The site addressed here, on a DUF2345 domain-containing protein from Pseudomonas, poses a problem of grip. Much of it consists of alanine, glycine and serine at a helix end and in loops, with larger polar side chains on the adjoining strands, so a binder must recognize a surface that is in good part main chain.

The target sequence, which may be one domain of the protein: MGLAIKHQHDLVAILAAGASLELSAKAKHQHDLVALATAAKTGGSHLTLSDISIKPQHDLIAIATAGKGHVTLRD

The starting antibody Fv: VH: EVQLVQSGAEVKKPGASVKVSCKASGYDFTSYAIHWVRQAPGQGLEWIGGINIDLGLSIYRRKFQGRVTMTADTSTSTVYMELSSLRSEDTAVYYCARGYSGAFDYWGQGTLVTVSS VL: DVQVTQSPSSLSASVGDRVTITCRSSQSIPESLRRKLLSWYLHKPGKAPQLLIYEASKRASGVPDRFSGSGSGTDFTLTISSLQPEDFATYYCMQNANGSLTFGQGTKVEIK

Folding the sequences together gives this model.
């Protein structure tokens, strides 16, 4: 099953309810990535985001800050 | 002290529904997800689903999708799991558990649900 | 769906023995992520499961030092350095990944 084609609200529900995901950051708006990170924090789950090399440092910091240790960023 | 206290044992016929409660105390109820896990006789542990109480968002393991509903009542600090269209294979002990750091740190005492004709 | 396989399925041991239980995931998951997504539980008949280890190697509050978790690559282990009478139980690992939470089939540790 391809997680990249799930709607944002489904991905938020997965993370917020306590299940963990690895997702690509490609083709996702910055505010959606921050919402996913926040969901992982509130759910006590973990989010790994790949394909982050094109994002400026301040965007990556915002995602990591929202996740508060519940997010891993990788190339 | 964190506690999760579940409702009592239930005996049901095939085709009926059951609603199990899990009352939380000793922590900020809306700050943690609650999950449900069951164990059928002679079987291992099986995750059913989880609920984010603050957002009212739930996820269910695919095999239970369409038969299970999880809800929360913040006024009583209680989570409910309702399982419908019961089968004999649903006979199990059902546990609620608090999510923490990808794991389950506190568990309810378990609720035996028996499905028999 | 992710499959999580424990070995052995059962074992017999004496008080004082060193016991090792292995948990392996069928799905490829980055090594750094596996550390944060794996936990170990103790379960006795008639009682609720008890968290022993979370994030592969961190002991839960109140868990004795004889319990340790470790892992690298695809394999994770729970070690009981000196088995005590209260440790005879069934042990489960759980992986939280890919939108689901999956328990291993369990390892029953019995008195010899």
């Amino acid at each position: 099953m391809g997680l990249a084609i799930k709607h944002q609200h489904d991905l938020v529900a997965i993370l917020a309810a306590g299940a963990s995901l690895e997702l690509s950051a490609k083709a996702k708006h910055q505010h959606d990535l921050v919402a996913l990170a926040t969901a992982a924090k509130t759910g006590g789950s973990h989010l790994t985001l790949s394909d982050i090399s094109i994002k400026p440092q301040h965007d990556l910091i915002a995602i990591a800050t929202a996740g508060k240790g519940h997010v891993t960023l990788r190339d | 002290e964190v506690q999760l206290v579940q409702s009592g044992a239930e005996v049901k016929k095939p085709g009926a529904s059951v609603k199990v409660s899990c009352k939380a105390s000793g922590y900020d109820f809306t700050s943690y997800a609650i999950h449900w896990v069951r164990q059928a006789p002679g079987q291992g542990l099986e995750w059913i689903g989880g609920i984010n109480i603050d957002l009212g968002l739930s996820i269910y393991r695919r095999k239970f999708q369409g038969r299970v509903t999880m809800t929360a009542d913040t006024s009583t600090s209680t989570v409910y799991m309702e399982l419908s269209s019961l089968r004999s294979e649903d006979t199990a002990v059902y546990y609620c558990a608090r999510g923490y750091s990808g794991a389950f740190d506190y568990w309810g005492q378990g609720t035996l649900v028996t499905v028999s004709s | 769906d992710v499959q999580v396989t424990q070995s052995p399925s059962s074992l017999s041991a004496s008080v004082g023995d060193r016991v090792t239980i292995t948990c392996r995931s069928s799905q490829s998951i980055p090594e750094s992520l596996r550390r944060k997504l794996l936990s170990w539980y103790l379960h006795k008949p008639g009682k609720a499961p008890q968290l022993l280890i979370y994030e592969a190697s961190k002991r839960a509050s109140g868990v004795p030092d004889r319990f340790s978790g470790s892992g690298s690559g695809t394999d994770f282990t729970l070690t009981i350095s000196s088995l005590q009478p209260e440790d005879f139980a069934t042990y489960y690992c759980m992986q939280n990944a890919n939108g689901s939470l999956t328990f291993g089939q369990g390892t029953k540790v019995e008195i010899k």

All structures and binding effects described here are computed predictions, not experimental observations. Residues are numbered sequentially along each chain rather than by an antibody scheme, and binder residues are marked VH or VL.

In the starting design, VH H35, N52, L57 and I59 meet the target between A13 and G18, and VH G102 forms a main-chain hydrogen bond with target G44. In CDR-L3, VL N96, N98, G99 and L101 engage target G18 to S20, while CDR-L1 rests against target E22 and H46.

## Variant 1: VH 101

With a change of S to R at VH position 101, affinity for the target is predicted to increase. The serine only grazes target G44, whereas the arginine forms a main-chain hydrogen bond with it and lies against target H70. The longer side chain may help seat CDR-H3, apparently outweighing a lost contact between VL L33 and target H46. The change is carried forward.

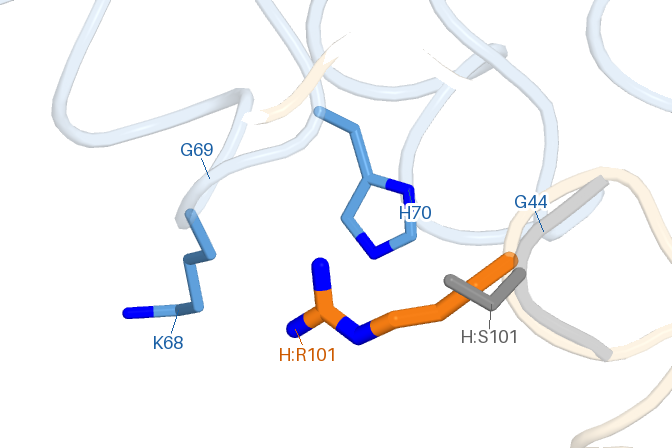
S to R at VH position 101, with the old side chain in gray, the new in orange, and target G44, K68, G69 and H70 in blue. The close-ups each come from a single predicted structure, whose polar contacts are dashed; the text goes by what most predictions agree on, which may be fewer bonds.

## Variant 2: VL 32

S to T at VL position 32 is predicted to be neutral for binding. A glancing contact with target T72 gives way to an equally faint one with target R74, so the added methyl group seems to find little to pack against. Serine is retained.

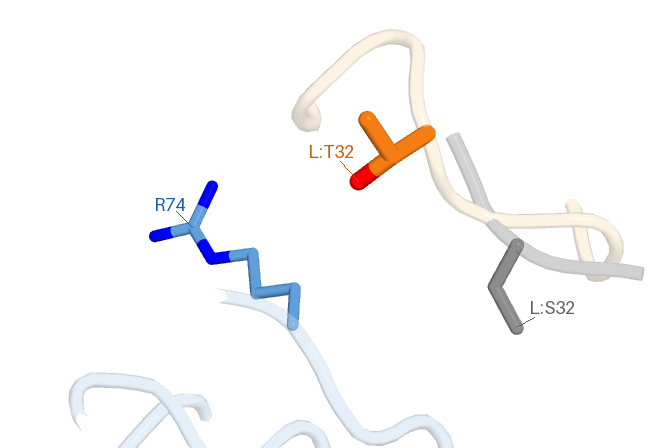
S to T at VL position 32 beside target R74, with the old binder laid onto the new pose.

## Variant 3: VH 101 and VL 35

Carrying R to V at VH position 101 and R to E at VL position 35, the binder is predicted to bind far more weakly than the best design so far. Valine loses the hydrogen bond to target G44 and the packing against target H70. VL 35 has no stable target contact in either form, which points to the valine, although the charge reversal may contribute. Neither change is kept.

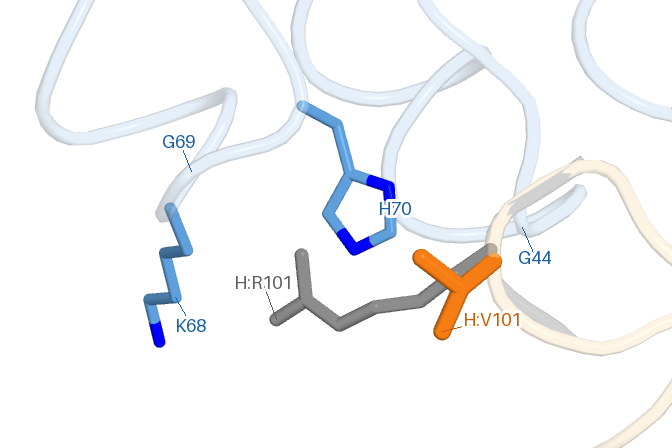
R to V at VH position 101, with target G44, K68, G69 and H70.

## Variant 4: VH 51 and VL 30

With I to M at VH position 51 and P to E at VL position 30, affinity is expected to stay about the same. VH 51 only brushes target A17 in both forms. The proline lies against target E22 and R74, while the glutamate contacts R74 alone and forms a salt bridge with it. Desolvation, or repulsion from target E22, may cancel that gain. The pair is not adopted.

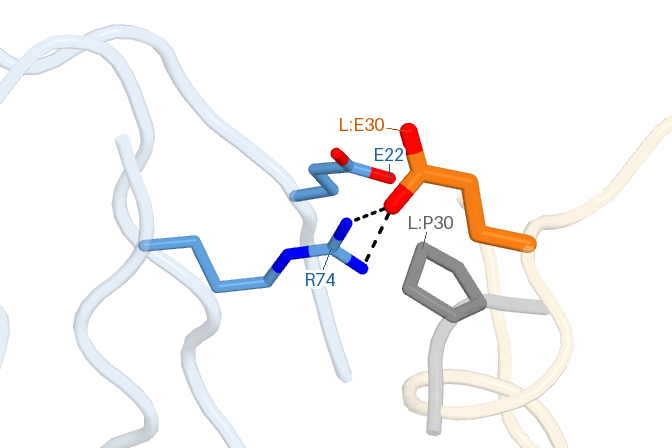
P to E at VL position 30, with target E22 and R74.

## Variant 5: VL 30 and 98

The combination of P to W at VL position 30 and N to I at VL position 98 is computed to be strongly unfavorable for binding and is discarded. Beforehand, the proline touches target E22 and R74, and the asparagine pairs its main chain with that of target S20. The variant cannot be placed reliably, so its contacts are unknown. The indole may be too bulky, or the β-branched isoleucine may disturb the pairing.

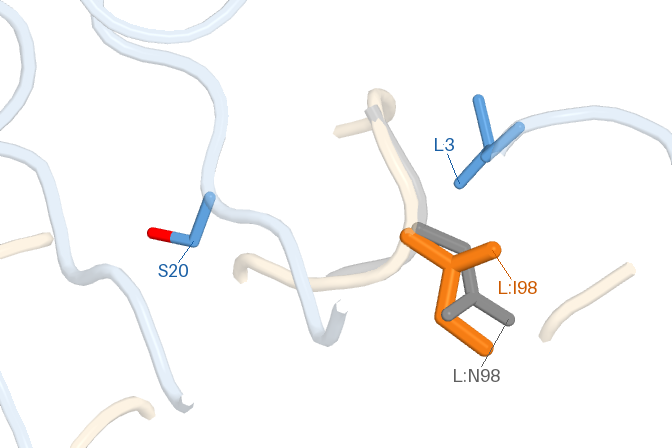
N to I at VL position 98, with target L3 and S20.

## Variant 6: VL 34 and 99

Bearing R to H at VL position 34 and G to E at VL position 99, the binder is severely impaired in modelled binding, and both changes are dropped. VL R34 has no lasting target contact, whereas VL G99 makes a main-chain hydrogen bond with target S20. No dependable complex emerges, but a charged side chain might fit poorly near target I14 and A19.

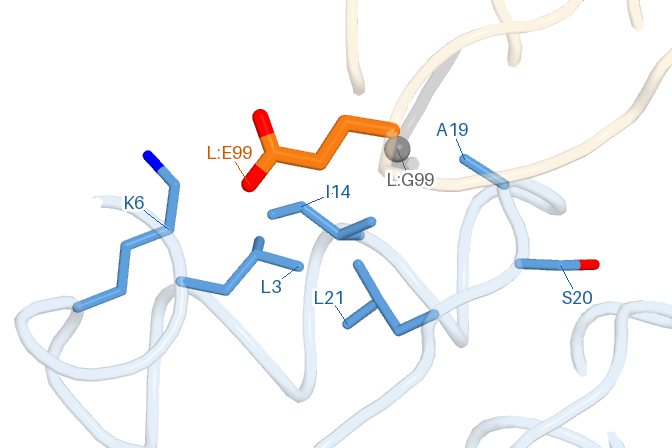
G to E at VL position 99, with target L3, K6, I14, A19, S20 and L21.

## Variant 7: VL 34 and 99

After R to L at VL position 34 and G to A at VL position 99, predicted affinity is essentially unchanged. VL 34 still makes no stable contact. The alanine keeps the hydrogen bond to target S20 and touches target I14, suggesting room for a methyl group. Elsewhere, VL L33 gains packing against target T48 and R74, while VL P30 loses target E22. The best design so far remains variant 1.

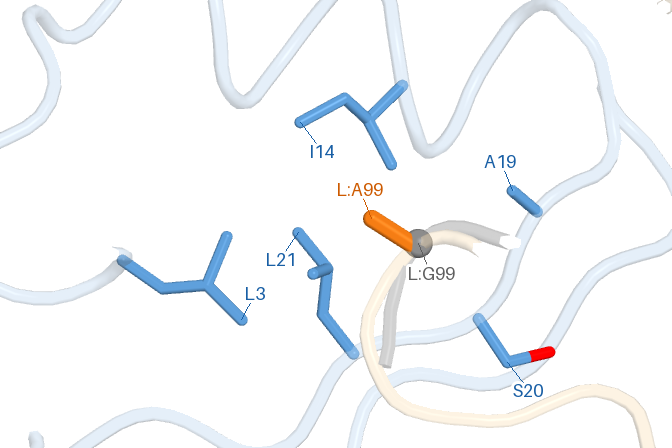
G to A at VL position 99, with target L3, I14, A19, S20 and L21.

## Variant 8: VH 52 and VL 30

N to L at VH position 52, together with P to N at VL position 30, is predicted to be highly unfavorable and is not retained. VH N52 rests on target A16 and hydrogen-bonds to its main chain, a bond that a leucine side chain cannot supply. That loss is a plausible cause, but the new binding geometry is uncertain, and removing the proline from target E22 and R74 may also matter.

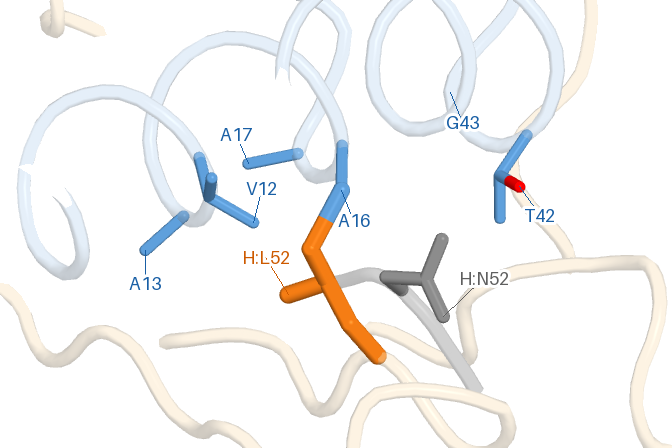
N to L at VH position 52, with target V12, A13, A16, A17, T42 and G43.

## Variant 9: VL 34 and 96

Carrying R to T at VL position 34 and N to Y at VL position 96, the binder is expected to bind much less well, and the pair is rejected. VL R34 makes no persistent contact, but VL N96 hydrogen-bonds to the main chain of target G18 and S20 and to the S20 hydroxyl. The variant has no trustworthy pose. A tyrosine ring probably cannot reproduce the network made by the compact amide.

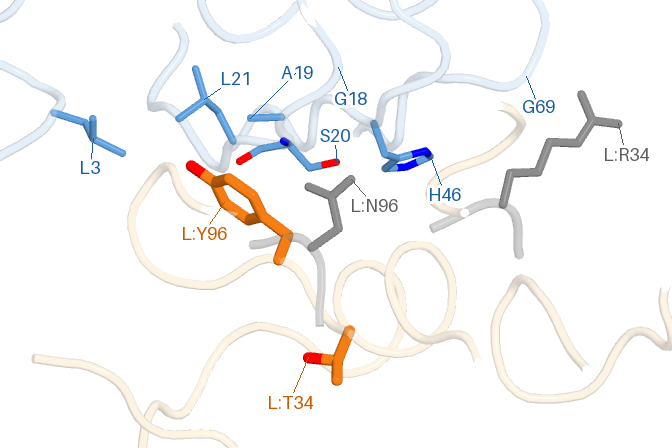
N to Y at VL position 96 and R to T at VL position 34, laid onto the earlier pose, with target residues including G18, A19, S20 and H46.

## Variant 10: VL 30 and 33

With P to S at VL position 30 and L to F at VL position 33, affinity is predicted to rise. Where the proline lay against target E22 and R74, the serine hydrogen-bonds to E22 through both main chain and hydroxyl. The leucine has no stable contact in variant 1, but the phenylalanine covers target S20, L21, E22 and T48. A broad, flat ring may suit this strand surface, although the effects of the two changes cannot be separated. Both are carried forward.

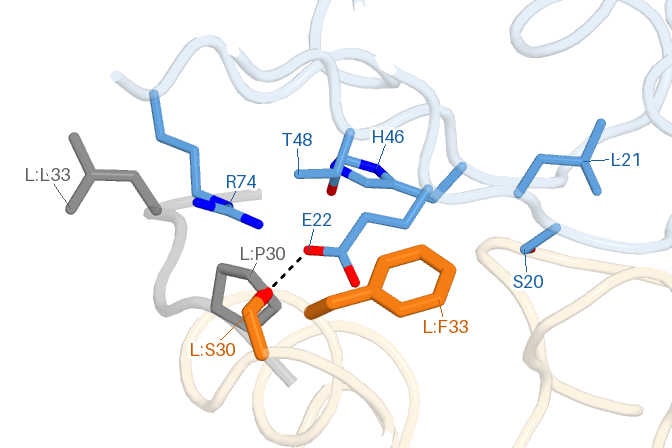
L to F at VL position 33 and P to S at VL position 30, with target S20, L21, E22, H46, T48 and R74 and the old binder laid onto the new pose.

## Variant 11: VH 51

I to W at VH position 51 is neutral for computed binding. A marginal contact with target A17 becomes a main-chain hydrogen bond, which does not involve the indole. The contacts do not explain why this brings no benefit. Isoleucine stays.

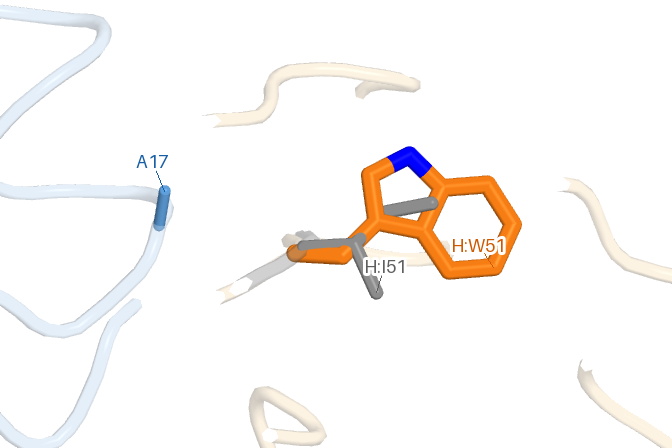
I to W at VH position 51, with target A17.

## Variant 12: VH 101 and VL 98

Bearing R to D at VH position 101 and N to V at VL position 98, the binder falls far below the best design so far in predicted binding, and neither change is kept. In that design, VH R101 hydrogen-bonds to the main chain of target G44 and G69, and VL N98 pairs with target S20 while touching target L3. The new contacts cannot be assigned with confidence. Aspartate shortens the side chain and reverses its charge, and valine again puts a β-branch at VL 98, so either could be responsible.

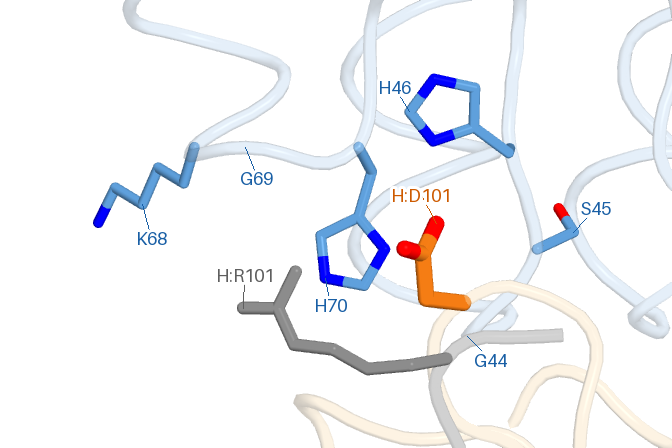
R to D at VH position 101, with target G44, S45, H46, K68, G69 and H70.

## Variant 13: VL 97

With A to P at VL position 97, affinity is expected to drop sharply, so alanine is retained. The alanine scarcely meets target S20, but its neighbors on both sides hydrogen-bond to that residue. Although no reliable complex is obtained, proline restricts the main chain and removes an amide hydrogen, which could pull those neighbors out of alignment.

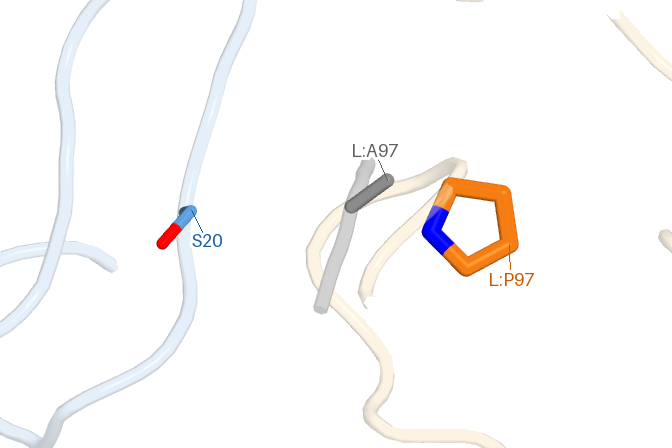
A to P at VL position 97, laid onto the earlier pose, with target S20.

## Variant 14: VL 99

G to Y at VL position 99 is predicted to be very unfavorable for binding and is set aside. The glycine pairs its main chain with target S20, and the tyrosine variant has no well-defined placement. Since alanine is tolerated here and the glutamate-containing variant fares badly, the likeliest reading is that only a very small residue fits.

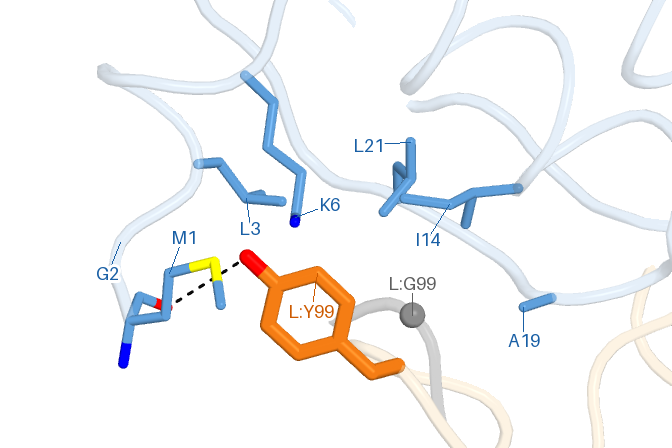
G to Y at VL position 99, with target M1, G2, L3, K6, I14, A19 and L21.

## Variant 15: VL 35 and 37

Carrying R to I at VL position 35 and L to G at VL position 37, the binder improves on the best design so far in predicted binding. VL 35 has no stable target contact before or after, and the glycine gives up the leucine's packing against target S20 and H46. The contacts therefore do not account for the gain, though CDR-L1 may settle more comfortably. Both changes are carried forward.

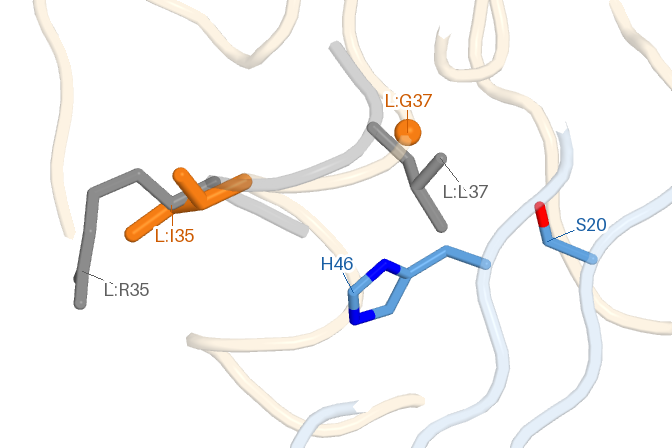
L to G at VL position 37 and R to I at VL position 35, with target S20 and H46.

## Variant 16: VH 100

After Y to D at VH position 100, modelled affinity stays about level. Both residues merely skim target G44. The adjacent VH R101 loses its hydrogen bond to target G69 and its packing against target H70, which suggests that these contacts are dispensable or that their loss is offset. Tyrosine is kept.

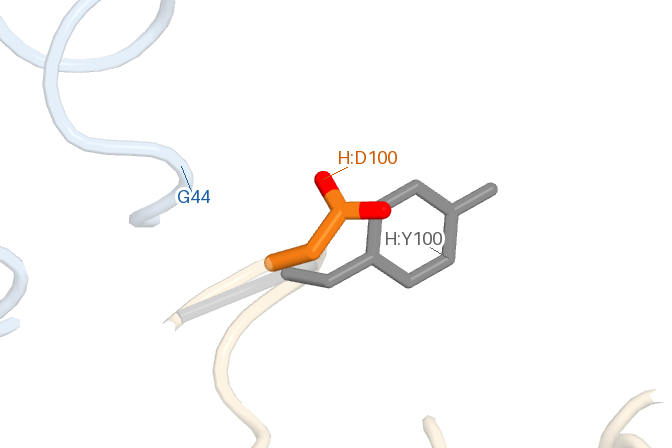
Y to D at VH position 100, with target G44.

## Variant 17: VH 50

G to L at VH position 50 is computed to be strongly unfavorable for binding, and glycine is retained. The glycine makes only slight contact with target A17, and the leucine variant cannot be positioned with confidence. The absence of a side chain may leave the space that the end of the target helix needs.

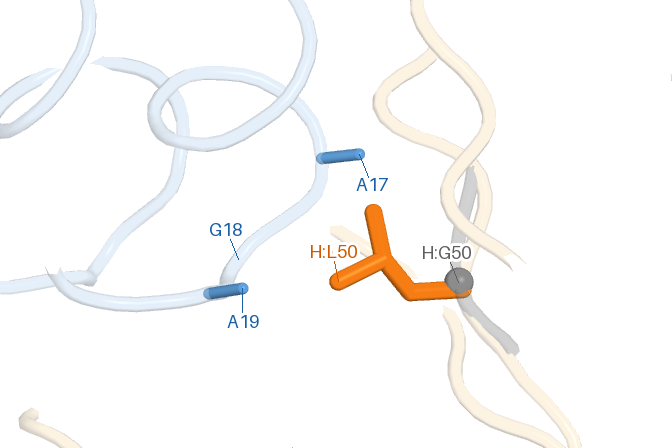
G to L at VH position 50, laid onto the earlier pose, with target A17, G18 and A19.

## Final design and preferences of the site

The best design overall is variant 15, which is predicted to bind far better than the starting Fv. It carries S to R at VH position 101 and, in VL, P to S at position 30, L to F at position 33, R to I at position 35 and L to G at position 37.

Its sequence: VH: EVQLVQSGAEVKKPGASVKVSCKASGYDFTSYAIHWVRQAPGQGLEWIGGINIDLGLSIYRRKFQGRVTMTADTSTSTVYMELSSLRSEDTAVYYCARGYRGAFDYWGQGTLVTVSS VL: DVQVTQSPSSLSASVGDRVTITCRSSQSISESFRIKGLSWYLHKPGKAPQLLIYEASKRASGVPDRFSGSGSGTDFTLTISSLQPEDFATYYCMQNANGSLTFGQGTKVEIK

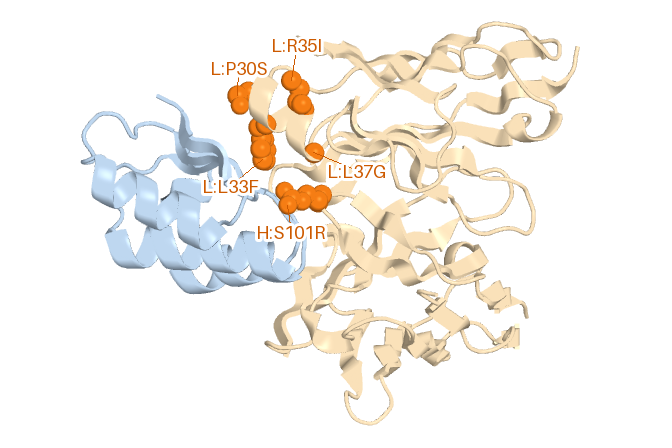
The final complex, with the target in pale blue, the binder in pale orange and the side chains that differ from the start as orange spheres.

The predictions favor a binder that hydrogen-bonds to the target's main chain and adds packing around those bonds. In the confidently modelled final interface, the compact amides of VL N96 and VH N52 hold target G18 and S20 and target A16, respectively. The main chain of VL N98 and G99 pairs with target S20, and that of VH R101 and G102 with target G44. Aliphatic VH L57, VH I59 and VL L101 cover the nonpolar patch of target A13, I14, A17 and A19, while VH H35 meets target G18 and VL K36 meets target H46.

Arginine is preferred to serine at VH 101. Near the target strands, the predictions favor a small hydrogen-bond donor at VL 30 together with an aromatic ring at VL 33. VL I35 and G37 are likewise supported only as a pair, for reasons that remain unclear. The changes tried at VH 51, VH 100 and VL 32 make little predicted difference.

The clearest things to avoid are bulk at VH 50 or VL 99 and proline at VL 97, each of which sharply lowers predicted affinity alone. Paired changes also argue, less directly, against β-branched residues at VL 98, valine or aspartate at VH 101, and loss of the amide at VH 52 or VL 96.